# Fitting a minibinder to a nucleotidyltransferase surface

The surface we're looking at combined a short helix bearing exposed hydrophobic side chains, a neighbouring strand, and a loop rich in charges. It belonged to a polymerase beta nucleotidyltransferase domain-containing protein from Candidatus Nomurabacteria, and an 86-residue minibinder covered it, mainly with its third and fourth helices.

Here is the target: MSEELKTIKEKATQVLAKYPVTYAGVFGSFARGEESKESDVDIMIRLVPEHTFSLFDLVGLQSELAENIGRKVDLFTEKGVDKYIRKYVIRDLHPIYSR

And here is the starting binder: GPSLKEMVKELLKKHGDNPEEREIAEGLLEAIDNKPSRESLEKIEEKIYKIMEEEDDGEDLFEFLAILKALAMKFLKREEEEEEEQ

Folding the sequences together gives this model.
């Protein structure tokens, strides 16, 4: 795990612990160790069963994660991951939070 | 970088032959031009998720979601500004 990814994990955990999130993973360039200084952090979250996140809950959490991490964050629920690319997301998924 | 409107216009060129995807792109353009309501953004979200759930040959709808999330962020910022002016 890269030093940047360890920092992202620590910062994301501080935020995610306050929300009904059971799992979060990083995918994309950070999960593959191919990130640059300008790379967004791609994060997928899983919610507690039967909980729903509005678009605005998602965007609010995305903004809070970005502020705490210090990078742009692209936040998705499992449902928000297009099925065409889902296999690539899951293959690269690096867990950063679970409870 | 390109404005949200420019990004949607590019998506409309790519996806315009698919009626459902064209409808999403046109809804995003309308939302950009007309200061969207919460309800209008949520309806666009529903359309995106419906396509994601139903498509077998799949297209990458991440770009549509990214633009929708950006519009939702602008909506939230506008609400905060309006509350501060009271």
């Amino acid at each position: 795990m890269s030093e940047e990814l360890k920092t992202i994990k620590e910062k994301a955990t501080q935020v995610l612990a306050k929300y009904p999130v059971t799992y979060a993973g990083v995918f994309g360039s950070f999960a593959r160790g191919e990130e640059s200084k300008e790379s967004d952090v791609d994060i997928m979250i899983r919610l507690v069963p039967e909980h729903t996140f509005s678009l605005f809950d998602l965007v609010g959490l995305q903004s809070e994660l970005a502020e705490n991490i210090g990078r742009k964050v692209d936040l998705f629920t499992e449902k928000g991951v297009d099925k065409y690319i889902r296999k690539y997301v899951i293959r690269d998924l690096h867990p950063i939070y679970s409870r | 970088g390109p404005s949200l409107k420019e990004m949607v216009k590019e998506l409309l060129k790519k996806h315009g032959d698919n009626p459902e995807e064209r409808e999403i792109a046109e809804g995003l353009l309308e939302a950009i031009d007309n200061k969207p309501s919460r309800e209008s953004l949520e309806k666009i979200e529903e359309k995106i998720y419906k396509i994601m759930e139903e498509e077998d040959d799949g297209e990458d709808l991440f770009e549509f979601l990214a633009i929708l999330k950006a519009l939702a962020m602008k909506f939230l910022k506008r609400e905060e500004e309006e509350e501060e002016e009271q």

Every structure and outcome here was computed rather than measured, so real binding may differ. Each round made swaps in the running best, beginning with this design. Swaps always refer to the binder, and I'll say when a residue is the target's.

## F62M and K69L

Binder F62 nestled among target F27, F76, V81 and I85. K69 lay against target V59, formed a salt bridge with target D74, and hydrogen-bonded to the target's Q62 and L75 backbone.

With methionine and leucine in their places, predicted binding was far weaker, and the binder could not be placed reliably. Leucine cannot make lysine's polar bonds, a plausible cause, though losing the aromatic ring may also have mattered.

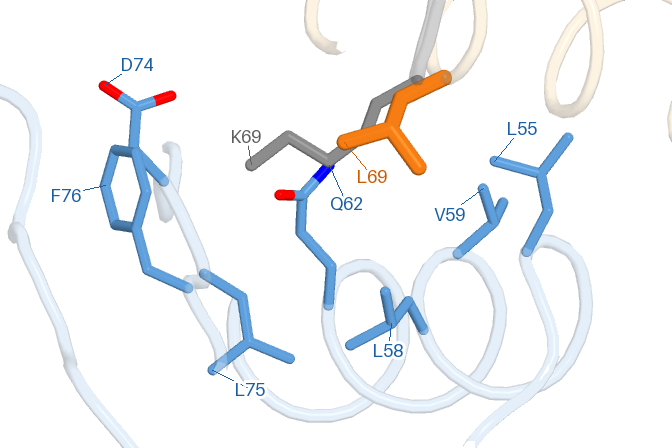
K69L near target V59, Q62, D74 and L75, with the old side chain gray, the new one orange and target residues blue. Only one of the repeated predictions is pictured each time, with dashes for its possible hydrogen bonds; the text counts only contacts that most of the models share.

## K69G and M73N

This round changed the same lysine to glycine, and M73, which rested on target V59 and S63, to asparagine. The modelled interface deteriorated sharply, leaving no trustworthy arrangement to inspect. Suspicion again fell on the lost lysine, although glycine can also destabilize a helix and asparagine covers valine poorly.

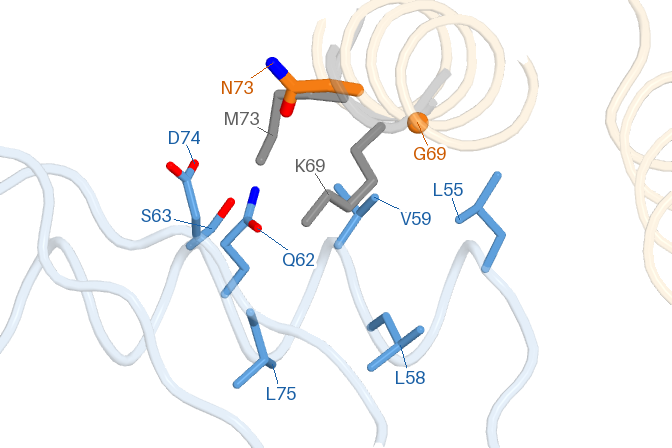
K69G and M73N beside target V59, Q62, S63 and D74.

## E59Q and A72S

Binder E59, in a loop, only grazed target D82, while A72 in helix 4 sat against target L55, F56 and V59. Predicted binding hardly moved, so the starting design stayed. Q59 brushed target D82, K83 and Y84, and S72 kept only target F56. Serine was probably small enough to be tolerated.

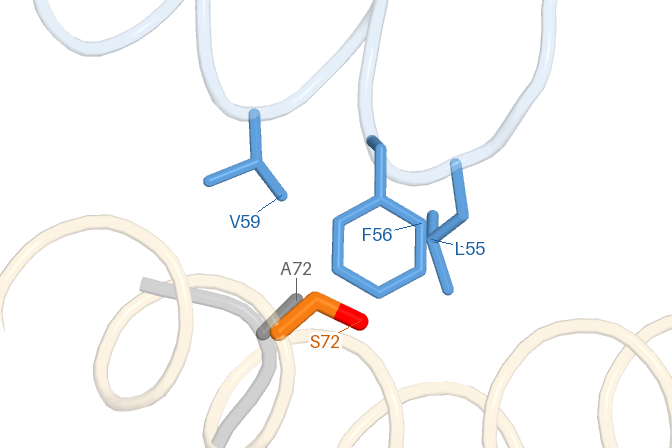
A72S facing target L55, F56 and V59.

## G58E and E59A

These swaps shifted a glutamate along the binder's loop, where G58 had skimmed target Y84 and E59 target D82. The modelled interface improved, and this became the running best.

E58 formed a salt bridge with target K83, while A59 had no lasting contact. Moving a negative charge away from an aspartate and toward a lysine made electrostatic sense, though neither swap was tested alone.

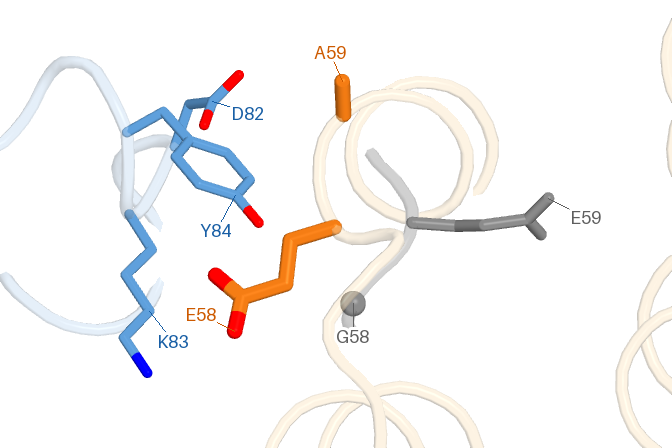
G58E and E59A near target D82, K83 and Y84, with the old binder laid onto the new pose.

## L41V and M52E

In helix 3, L41 leaned on target F56, and M52 by now had no regular target partner. Predicted binding was weaker, and the pair was dropped. V41 still reached target F56 and E52 made a salt bridge with target K79, but binder F62 lost target G80 and V81. That lost packing may have outweighed the new charge pair.

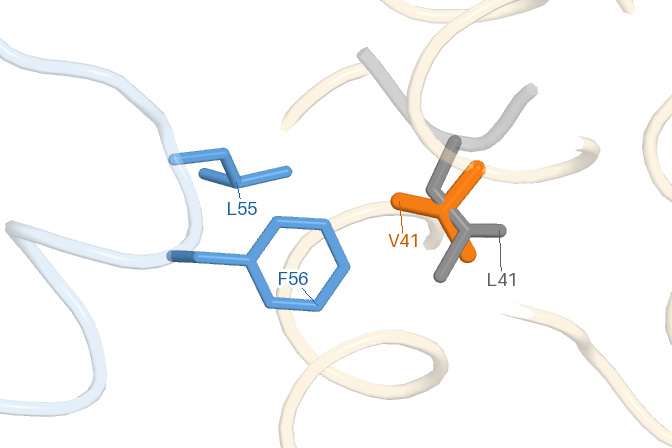
L41V next to target L55 and F56.

## K13E and G27M

K13 in helix 1 and G27 in helix 2 made no consistent contact with the target. The swaps left the modelled interface much as it was and were not kept. Neither new side chain engaged the target, which probably explains the indifference.

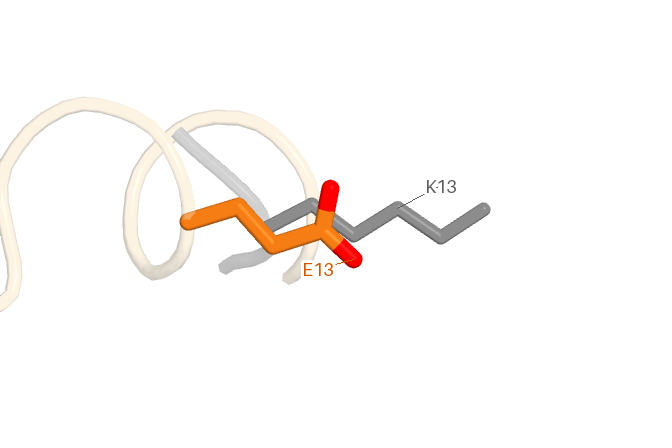
K13E, with no target residue close enough to draw.

## A59D and F62P

Binder A59 had no stable partner, whereas F62 lay across target G80, V81 and D82. Predicted binding became much weaker. D59 just brushed target Y84, and P62 held only target D82. Proline removed a broad ring and may have distorted helix 4, while aspartate returned negative charge to the neighbourhood of target D82.

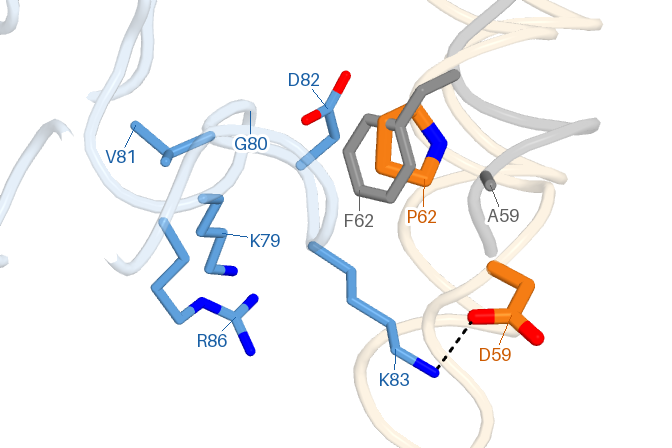
F62P and A59D by target G80, V81, D82 and K83.

## R38Q and L76Y

Binder R38 rested against target F56 from helix 3, and L76 covered target F56 and V59 from helix 4. The result was a large deterioration in the modelled interface, with no dependable placement. Tyrosine may have been too bulky, or glutamine too short to cover the ring as arginine had.

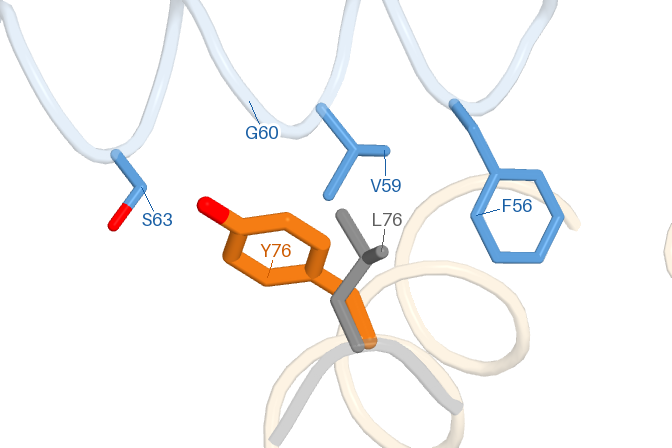
L76Y near target F56, V59, G60 and S63.

## M73A and F75V

Two helix 4 side chains shrank here: M73, which touched target V59, and F75, which touched target F56. Predicted binding was about the same, and the running best stood. A73 scarcely reached target V59, while V75 still met target F56. Bulk at these positions seemed dispensable.

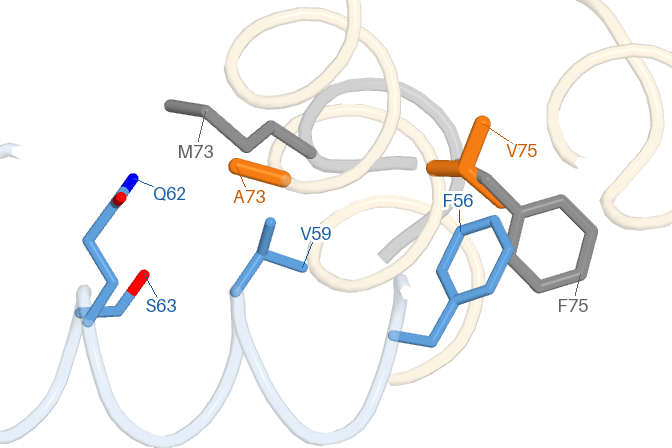
M73A and F75V with target F56, V59, Q62 and S63.

## R38M and L76D

We returned to R38, against target F56, and L76, against target F56 and V59. With methionine and aspartate there, predicted binding was far weaker, and no convincing complex emerged. Pressing a carboxylate onto a hydrophobic patch is costly, so I suspect L76D, but the lost arginine could share the blame.

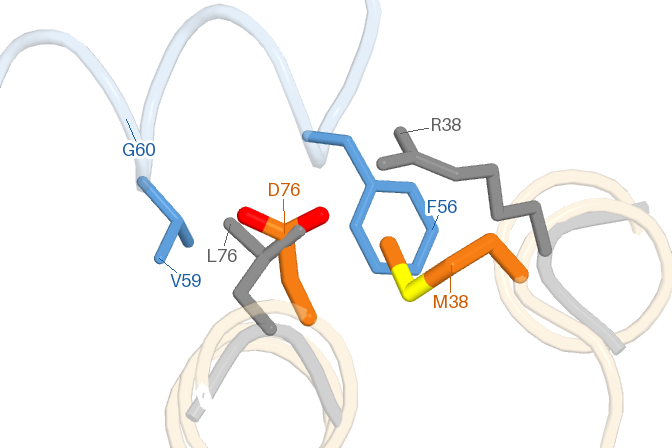
L76D and R38M near target F56, V59 and G60, with the variant laid onto the earlier design's pose.

## L65R and F75V

Binder L65, in helix 4, had no persistent target contact at this stage, and F75 lay against target F56. This pair made predicted binding stronger and was carried forward.

R65 rested on target G80 and hydrogen-bonded to its backbone, while V75 retained target F56. Arginine's long reach suits an exposed backbone carbonyl. Since F75V had already appeared in a neutral round, L65R was the likelier contributor, though it was never isolated.

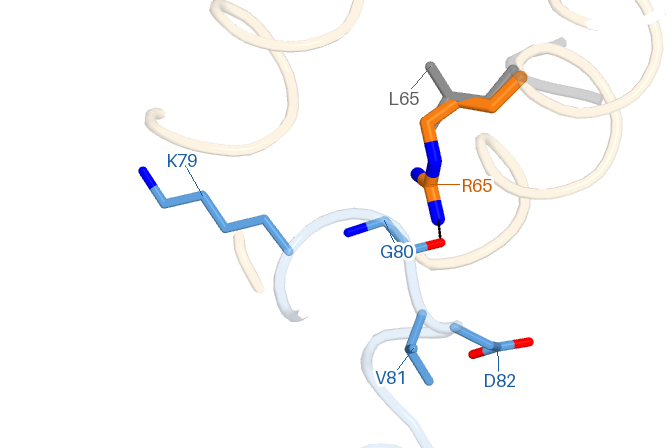
L65R beside target K79, G80, V81 and D82.

## L41N and E45I

Along helix 3, L41 touched target F56 and E45 touched target L55. The modelled interface deteriorated severely, and the binder's position became uncertain. Asparagine was probably a poor partner for the aromatic ring, and branched isoleucine may not have fitted where flexible glutamate had.

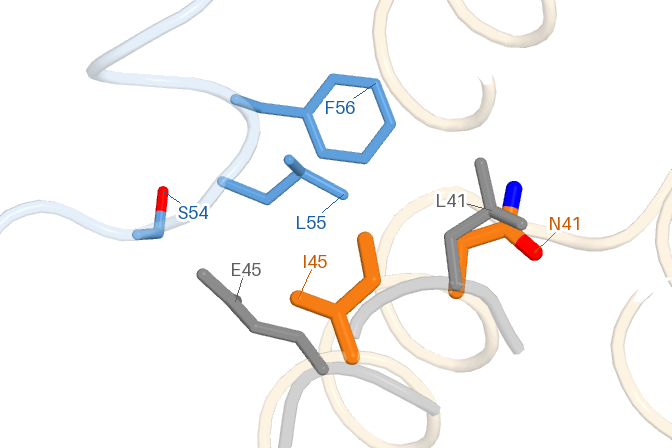
E45I and L41N near target S54, L55 and F56, with the variant laid onto the earlier design's pose.

## L41H and R65I

Histidine replaced the leucine on target F56, and isoleucine replaced the arginine bonded to target G80. Predicted binding came out weaker. H41 contacted target L55 and F56, but I65 only grazed target L55. The vanished backbone hydrogen bond was one likely cost, and a more polar side chain at position 41 another.

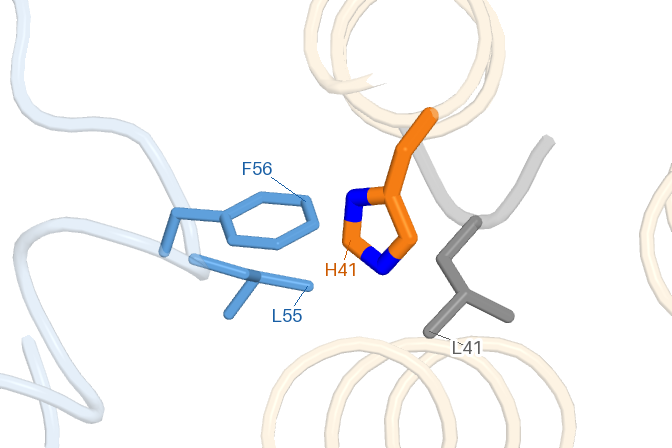
L41H alongside target L55 and F56.

## R38W and L41V

Binder R38 and L41 both bordered target F56. Enlarging one and shortening the other made predicted binding much weaker. W38 and V41 each still touched that ring, but binder V75 no longer did. Tryptophan may have disturbed the fit, although the contacts alone hardly explained so large a loss.

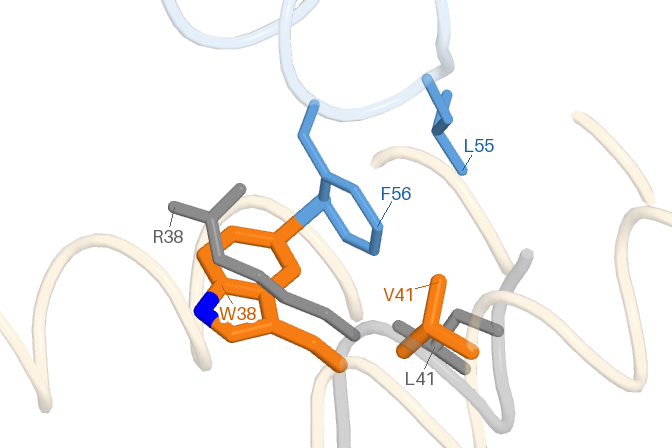
L41V and R38W around target L55 and F56.

## I32V and M52E

I32, in helix 2, had no regular target contact, and M52 lightly touched target K79. The modelled interface improved, giving a new running best.

Neither V32 nor E52 held a steady contact, but binder A59 gained a backbone hydrogen bond to target K83. A subtle repositioning, or attraction toward the target's nearby lysines, might have helped. M52E had earlier been part of a losing pair, so the credit remained uncertain.

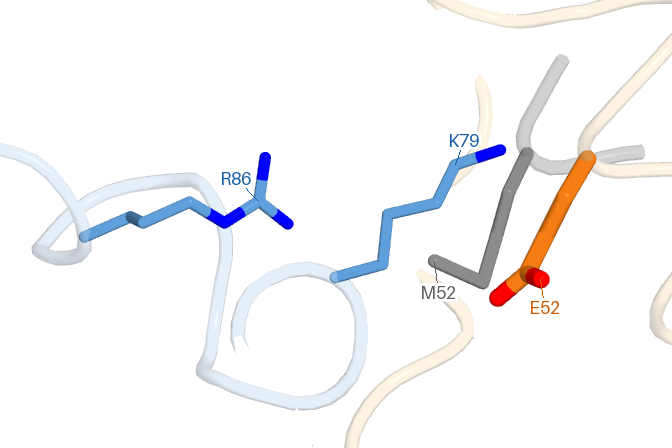
M52E with target K79 and R86.

## H15N and F64L

Neither H15 in helix 1 nor F64 in helix 4 consistently touched the target. Predicted binding was essentially unchanged, and the swaps were left behind. N15 and L64 also stayed off the interface, suggesting that even a contacting helix had positions to spare.

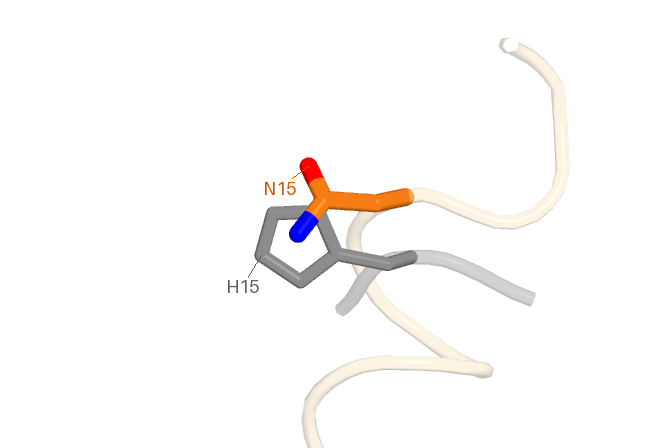
H15N, with no target residue near enough to show.

## H15N and L41V

This round combined the swap at H15, away from the interface, with shortening L41, on target F56. The modelled interface deteriorated. V41 kept its contact, but hydrogen bonds from binder E45 to the target L55 backbone and from binder A59 to target K83 disappeared. H15N had just seemed harmless, so valine, which is less comfortable in a helix, was the likelier cause.

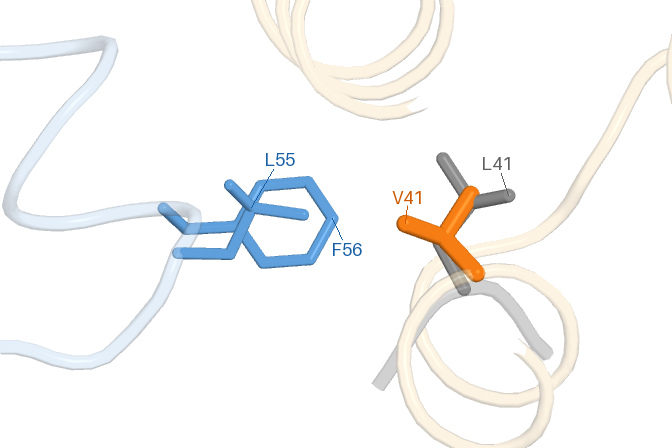
L41V against target L55 and F56.

## N18D and L41V

The leucine on target F56 became valine again, now alongside a swap at N18, a loop residue without a target partner. Predicted binding held about level, and the running best stayed. V41 touched target F56, and D18 made no lasting contact. Valine's cost therefore seemed to depend on the accompanying swap, in a way the contacts didn't explain.

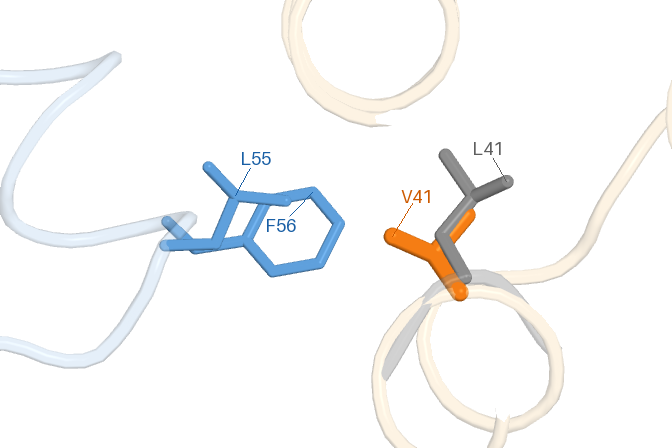
L41V shown with target L55 and F56.

## Carried forward: I32V, M52E, G58E, E59A, L65R and F75V

The overall best design emerged from the I32V and M52E round: GPSLKEMVKELLKKHGDNPEEREIAEGLLEAVDNKPSRESLEKIEEKIYKIEEEEDDEADLFEFRAILKALAMKVLKREEEEEEEQ

Its predicted binding was far stronger than the starting design's, and its interface was modelled with confidence.

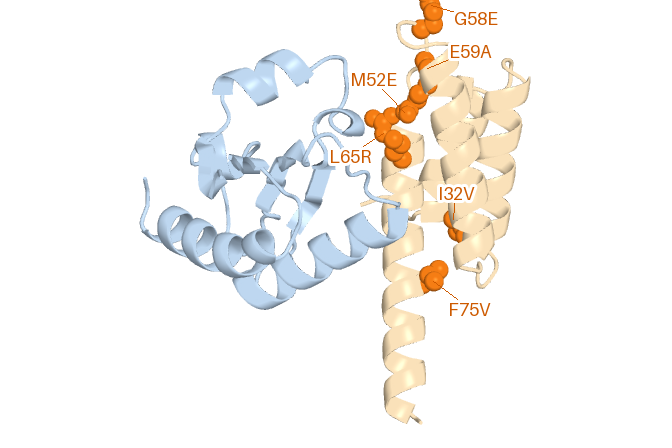
The whole final complex, with the target pale blue, the binder pale orange and side chains that differ from the start as orange spheres.

So what did this target want? The predictions favored a close-fitting, largely nonpolar cover for target L55, F56 and V59. Binder R38, L41, E42 and E45 supplied it from helix 3, the charged residues probably using their carbon-rich stems, and L68, A72, M73, V75 and L76 supplied it from helix 4. Arginine at 38 and leucine at 41 and 76 were the safest choices, while 73 and 75 tolerated smaller side chains and 72 accepted serine.

Beside that patch, the predictions favored lysine at binder 69, reaching target D74 and the target L75 backbone, and an aromatic ring at binder 62, against target F76, V81 and D82. Glutamate at binder 52 and 58, alanine at 59 and arginine at 65 all arrived in improving rounds, although the contacts first made by E58 and R65 were not evident in the final model. There, backbone hydrogen bonds from binder D57 and A59 held target K83.

Because swaps came in pairs, the warnings remain inferences. The predictions argued against removing the binder's K69 or F62, replacing its R38, or putting polar or charged side chains at its positions 41 and 76, where leucine covered the target's hydrophobic helix.